The target is the bacterial ribosomal silencing factor RsfS, and the starting design is a 66-residue minibinder that meets it in two patches.

Target sequence: MKTNELVEACGRLADDKKAVDVVIMDLNGLTDIADYFVIASGTGERHVRTIADGIREGMKQEGTLPFAVEGYDEGRWIILDYQNVIVHVFLESLRELYDLESLWIEAKRHRVTKENKDIEVGNE

Starting design: PLFFLLRLAQSLPPDYVAARRSEDGRALEFETSSGRVLRVPLNPDGIVSTRKIKRYILEAAREAAQ

Computed backbone of the complex, before any changes:
């Protein structure tokens, strides 16, 4: 699955589960950790797990499994590691405390909304 | 999530090879290949910003270069 298709699918799947503040960060040229982060919030620990489940199940239907999953049982900061794309699902109250988004101020950001679910990701 | 935080540390100098919570649960510990341990204190609620982690890593790198 191409990286741009993976990012788009993760953003859409998070939004389908009513995730709050779904943001895609383009990290190309800034770090070798990943090409993109998909960052989203849930309103409670169960909702965080539900969002992560929705992404995992939707991606599995397309033949893609994460290389690693962290933090699932606690539901406070779940990581779905798809290598070139890393998904971060935070408990809403903790997202700004961890402040992951400020590490790469220069990164281009795309917010996923109900009006623009088809996000253009940098595969020209 | 210790594996992700280790990957973050590895994206910065020096060469970190392990990450763990301290025995008392009050800090994260990042270990270099030479066996040096960087301790990054957690807030009382068990939270630490990624900016604080980065700052501690960069300060440790500066001190080692002296």
């Amino acid at each position: 699955m191409k990286t741009n298709e993976l990012v788009e699918a993760c953003g859409r799947l998070a939004d389908d589960k009513k995730a709050v503040d779904v943001v895609i960060m383009d990290l190309n040229g800034l770090t070798d950790i990943a090409d993109y982060f998909v960052i989203a919030s849930g309103t409670g620990e169960r909702h965080v797990r539900t969002i992560a489940d929705g992404i995992r199940e939707g991606m599995k239907q397309e033949g893609t499994l994460p290389f690693a999953v962290e933090g699932y049982d606690e539901g406070r900061w779940i990581i779905l590691d798809y290598q070139n794309v890393i998904v971060h699902v935070f408990l809403e109250s903790l997202r700004e405390l961890y402040d992951l988004e400020s590490l790469w101020i220069e990164a281009k950001r795309h917010r996923v909304t109900k009006e623009n679910k088809d996000i253009e990701v940098g595969n020209e | 999530p210790l594996f992700f935080l280790l990957r973050l540390a590895q994206s910065l100098p020096p060469d970190y090879v392990a990450a763990r919570r301290s025995e008392d649960g009050r800090a994260l510990e990042f270990e270099t290949s030479s066996g040096r341990v960087l301790r990054v204190p957690l807030n009382p609620d068990g939270i630490v910003s990624t900016r604080k982690i980065k700052r501690y890593i960069l300060e440790a790198a500066r001190e080692a270069a002296q």

On the binder's first helix, F4 nestles among target F37, W77, I79, H88 and L100. On its second, T50 and R51 hold the stretch around target Y98 and D99. All structures and binding effects here come from computation, not from experiment.

Round 1: What do V48M and T50V do together? Binder V48 grazes target Y98, while T50 hydrogen-bonds to the backbone of target Y98 and D99.

Result: The modelled interaction gets weaker. V50 rests against target W77, L100 and L103 but keeps only the backbone-to-backbone bond. Its packing may not repay the lost hydroxyl, though V48M could also be responsible.

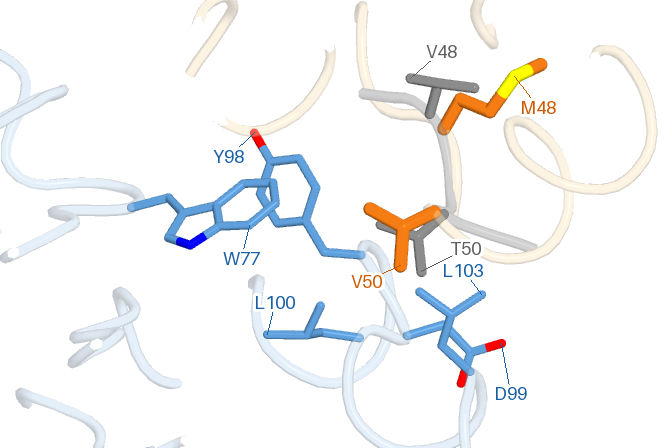
T50V and V48M near target W77, Y98 and L100, with old side chains gray, new ones orange and target residues blue. Only one of the repeated predictions is pictured each time, with dashes for its possible hydrogen bonds; the text counts only contacts that most of the models share.

Round 2: How do F4Y, T50Y and R51K fare? Alongside the binder's F4 pocket contacts and T50 hydrogen bonds, this involves R51's salt bridge to target D99.

Result: The trio badly underperforms in silico, with no reliable bound arrangement. Either tyrosine might crowd its site, but the effects cannot be separated.

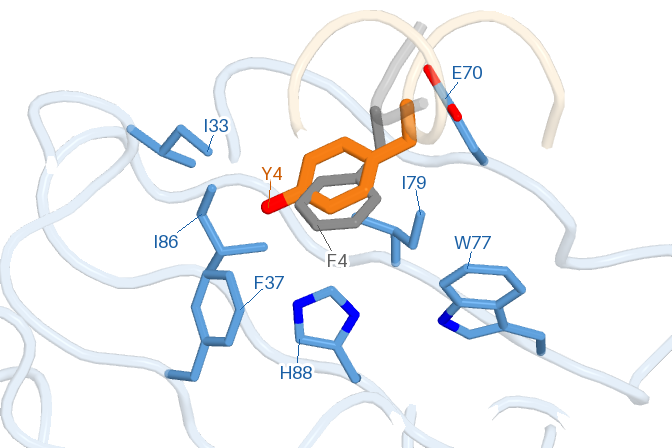
F4Y among target F37, W77, I79 and H88.

Round 3: What about S49I? This binder loop serine only brushes target L97, Y98 and D99.

Result: It is computed to be strongly unfavorable, and the binder's placement becomes uncertain. Perhaps the loop needs a small or polar residue just before the second helix.

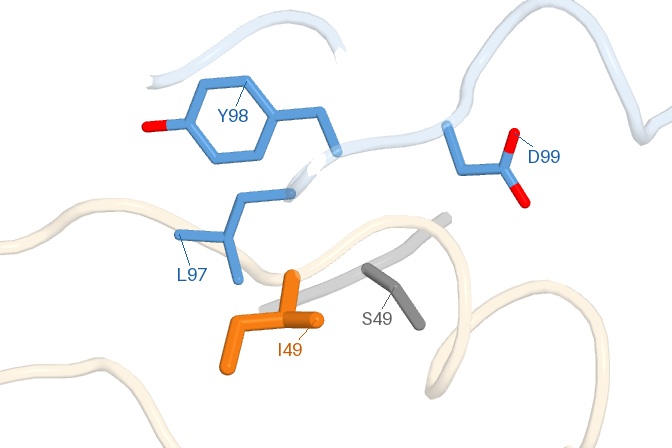
S49I beside target L97, Y98 and D99.

Round 4: What happens with R7Y and S49F? Binder R7 bonds to the backbone of target I33 and pairs with target D81, while S49 makes only glancing contact.

Result: The pair is predicted to impair binding severely, and no convincing complex emerges. Bulk at position 49 is again a suspect, though R7Y may contribute.

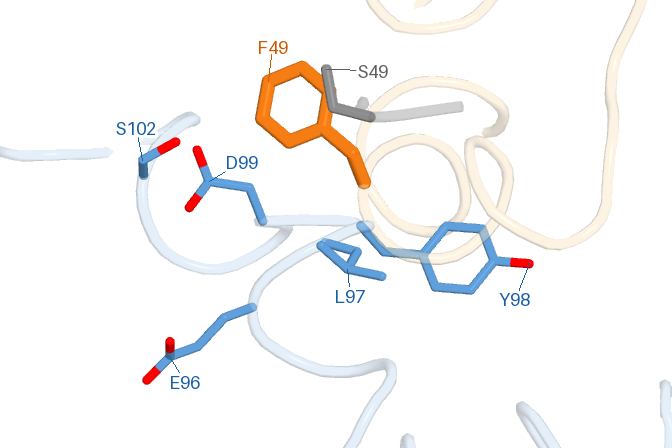
S49F, overlaid on the earlier design's pose, near target L97, Y98 and D99.

Round 5: How does P1M play out? The binder's terminal proline lies against target E70, W77 and I79.

Result: It outperforms in silico and becomes the baseline. M1 makes a backbone hydrogen bond with target E70 and touches target W77 and Y98, while binder L8 gains target I33. A flexible, greasy chain plausibly suits those aromatic rings.

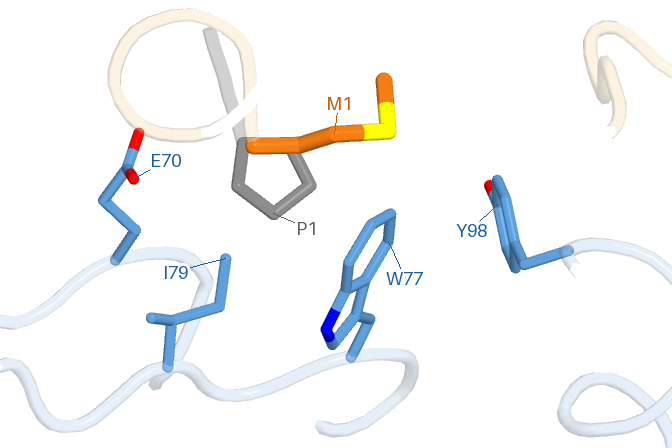
P1M with target E70, W77, I79 and Y98.

Round 6: What does F4S do? The binder's ring currently contacts target F37, W77, I79, I86, H88 and L100.

Result: The modelled interaction gets much weaker, with no dependable pose. Little, polar serine probably leaves this largely hydrophobic pocket empty.

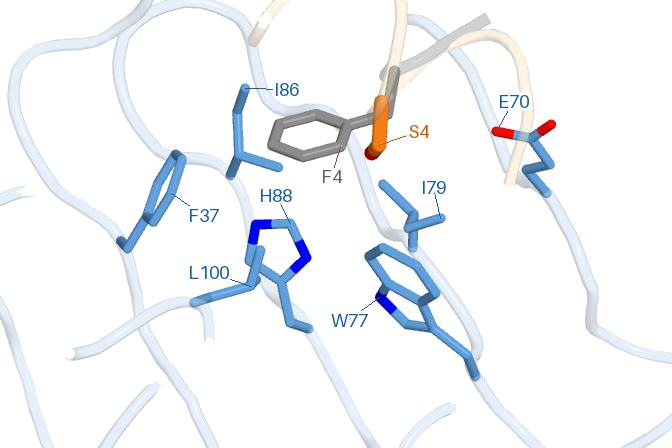
F4S amid target F37, W77, I79 and H88.

Round 7: And M1L? The binder's methionine spans target W77 and Y98.

Result: Leucine is far inferior by the score. It keeps target E70 and W77 but loses Y98, and binder L2 loses its backbone bond to target E70. Branching may unsettle the helix tip, though these changes hardly explain so large a drop.

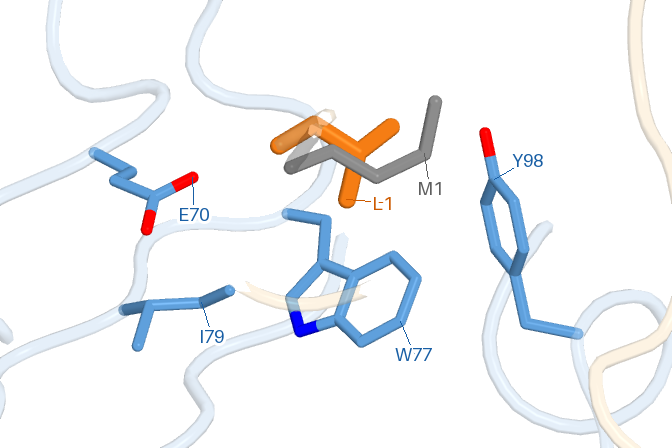
M1L near target E70, W77 and Y98.

Round 8: What comes of T50M? Besides its hydrogen bonds, the binder's threonine leans on target L103.

Result: Predicted binding is essentially unchanged, so threonine stays. M50 retains the backbone-to-backbone bond and spreads over target W77, Y98, D99, L100 and L103. Broader packing may offset the missing hydroxyl.

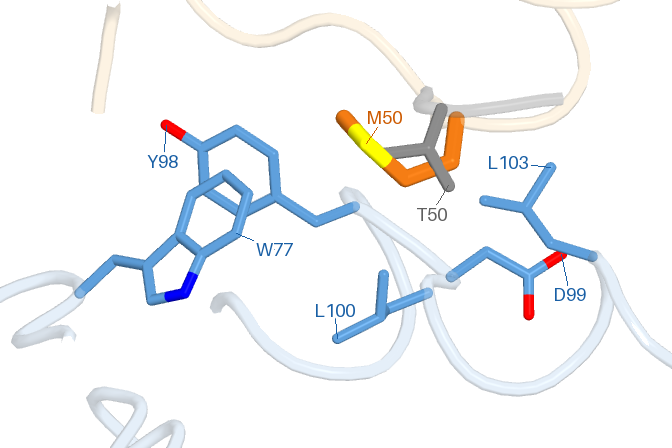
T50M with target W77, Y98, L100 and L103.

Round 9: How do F3R and L5F compare with the baseline? Binder F3 touches target E70 and forms a backbone bond with it, while L5 skims target W77.

Result: The pair is computed to be favorable, and both mutations carry forward. R3 keeps the old contacts and adds target F67, A68 and a salt bridge to D81, while F5 settles against target W77. Charge pairing and aromatic packing could each contribute.

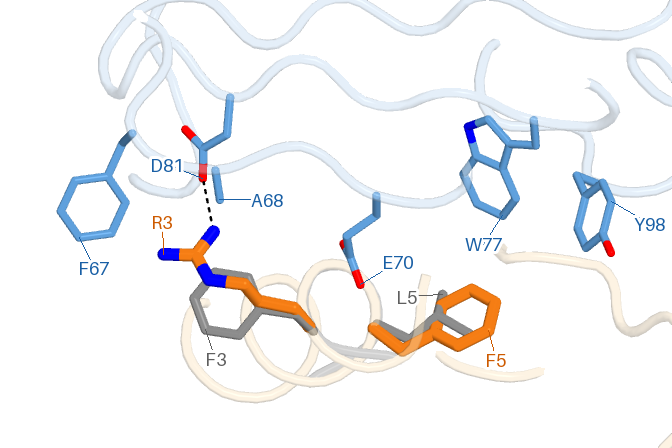
F3R and L5F with target F67, E70, W77 and D81.

Round 10: What does S49Y bring? The binder's serine still sits lightly beside target L97, Y98 and D99.

Result: It underperforms heavily in silico and cannot be placed with confidence. Tyrosine keeps a hydroxyl, so size seems the likelier problem.

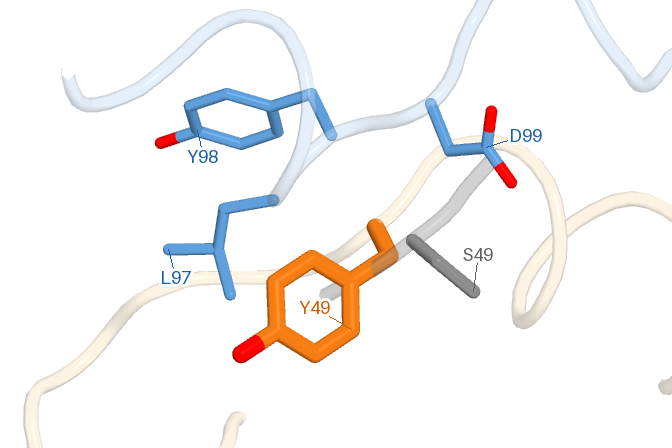
S49Y beside target L97, Y98 and D99.

Round 11: What if F4S, S49W and R51H come together? They replace the binder's pocket ring, its loop serine and the arginine bonded to target D99 and S102.

Result: The combination is predicted to impair binding greatly, leaving no trustworthy pose. F4S was damaging alone and may suffice to explain this.

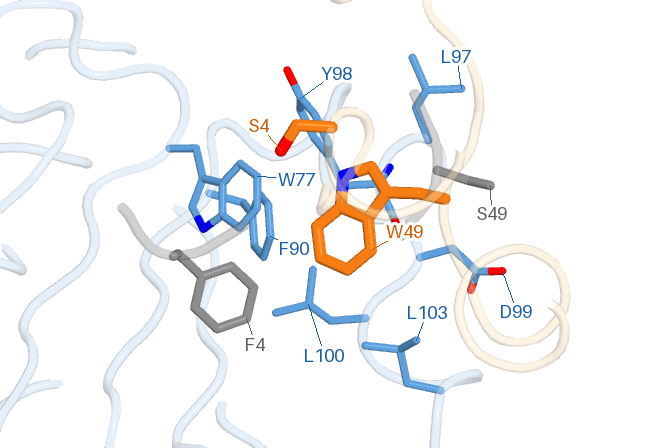
F4S and S49W, overlaid on the earlier design's pose, near target W77, Y98 and L100.

Round 12: Where do I47A and R51K lead? Binder I47 rests on target L97 and Y98, and R51 pairs with target D99.

Result: The modelled interaction gets far weaker. A47 keeps both neighbors, but K51 loses the salt bridge and the hydrogen bond to target S102. Lysine may lack arginine's reach and bonding geometry, although alanine's smaller surface could matter too.

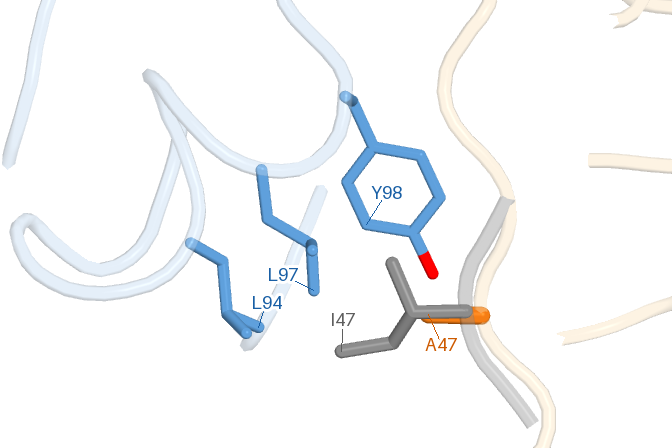
I47A near target L94, L97 and Y98.

Round 13: What is the effect of P13G? This binder loop proline has no lasting contact with the target.

Result: Glycine is superior by the score and joins the baseline. It makes no steady contact either. Elsewhere, binder F4 trades target I33 for L100 and binder R7 sheds some contacts, which does not clearly explain the gain.

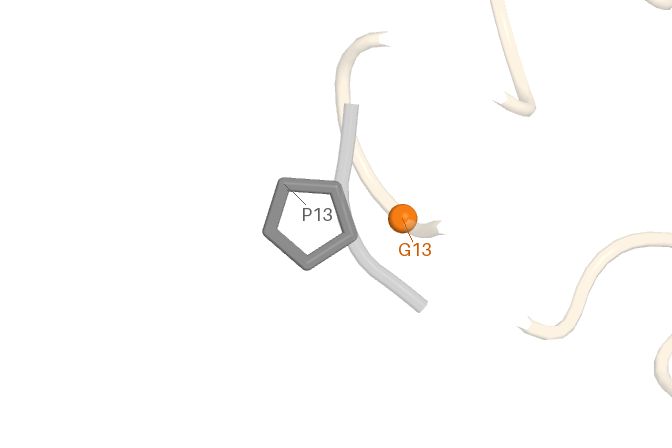
P13G, with no target residue close enough to draw.

Round 14: How about S49L? The serine it replaces lies at the fringe of target L97, Y98 and D99.

Result: Leucine is computed to be highly unfavorable. It only grazes the same residues, while contacts shift elsewhere and binder M1 loses target Y98. A larger residue here may disturb how the binder sits.

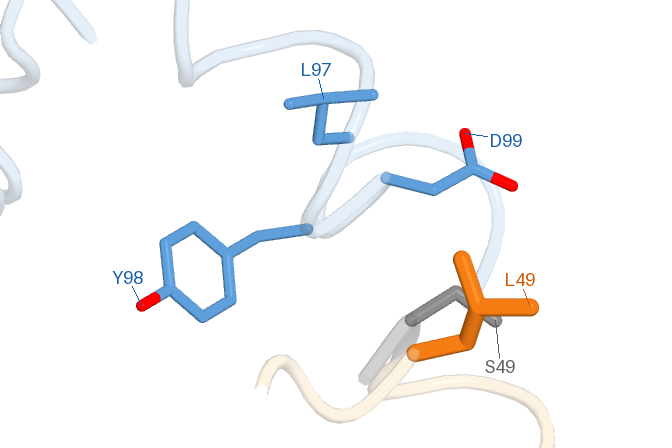
S49L beside target L97, Y98 and D99.

Round 15: What follows from R7W? The binder's arginine still bonds to target D81 and the backbone of target I33.

Result: The variant is far inferior by the score. W7 lies against target I33, D81 and I86 without those polar bonds, and binder R3 and F4 lose their backbone bonds to target E70. The bulky ring may displace the first helix.

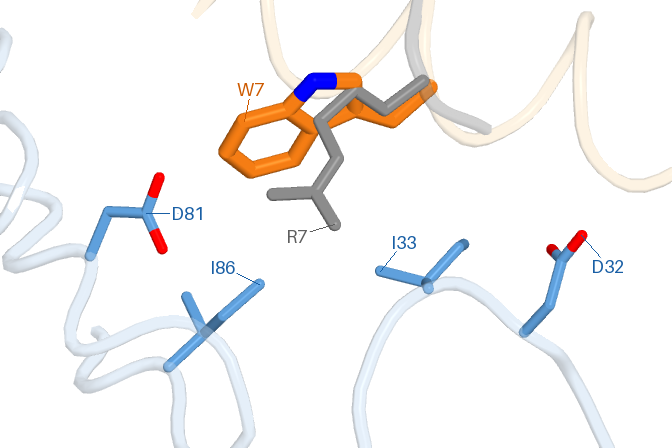
R7W with target D32, I33, D81 and I86.

Round 16: What do M1P, R7Q and G13A do jointly? Binder M1 contacts target E70, W77 and Y98, R7 holds target I33 and D81, and G13 has no steady partner.

Result: They are predicted to improve binding and become the baseline. P1 again meets target E70, W77 and I79, Q7 only brushes the target, and A13 stays clear. Binder K54 also loses a hydrogen bond to target L103. The contacts offer no clear explanation, and no single mutation can take credit.

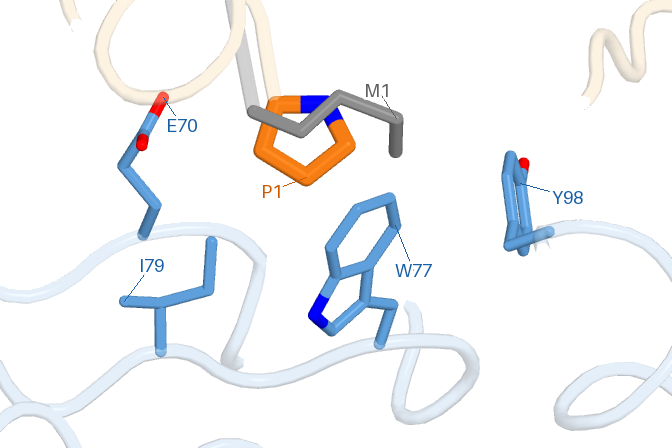
M1P with target E70, W77, I79 and Y98.

Round 17: How does F4D fare? The binder's phenylalanine sits among target F37, W77, I79, H88 and L100.

Result: It underperforms sharply in silico, with no credible bound arrangement. Burying a charge among mostly nonpolar side chains is probably costly, as is losing the ring.

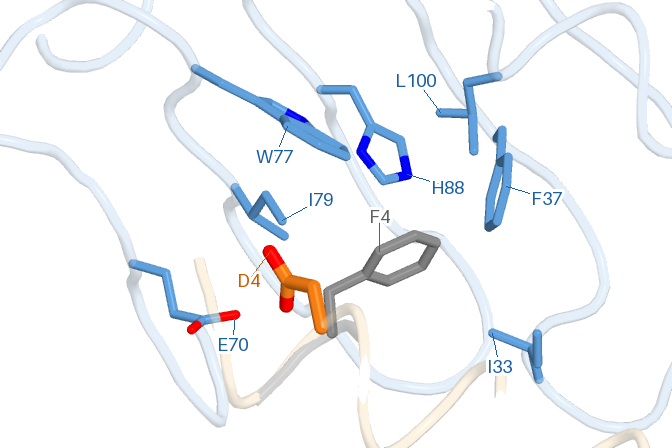
F4D, overlaid on the earlier design's pose, among target F37, W77, I79 and H88.

The best design comes from round 16 and differs from the start by F3R, L5F, R7Q and P13A. It is far superior to the start by the score, and its interface is confidently predicted.

Final design: PLRFFLQLAQSLAPDYVAARRSEDGRALEFETSSGRVLRVPLNPDGIVSTRKIKRYILEAAREAAQ

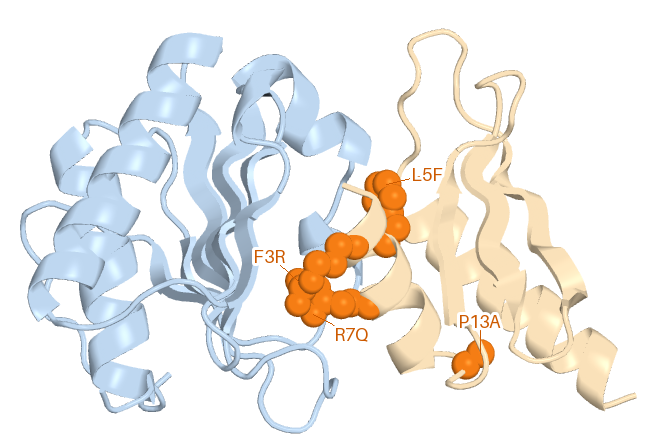
The final complex, with the target pale blue, the binder pale orange and side chains that differ from the start as orange spheres.

What does RsfS want from a binder? The predictions favor phenylalanine at binder position 4, filling the pocket around target F37, W77 and I79, with backbone bonds tying positions 2 to 4 to target E70. They also favor, as a pair, arginine at 3 reaching target D81 and phenylalanine at 5 against target W77.

In the second patch, the preferred design has hydrophobic I47 on target L97 and Y98, a backbone bond from position 50 (threonine, though methionine does about as well) to target Y98, and arginine at 51 paired with target D99. The predictions argue against serine or aspartate at binder position 4, leucine at 1, tryptophan at 7 and bulky replacements for S49, however lightly that serine touches the target.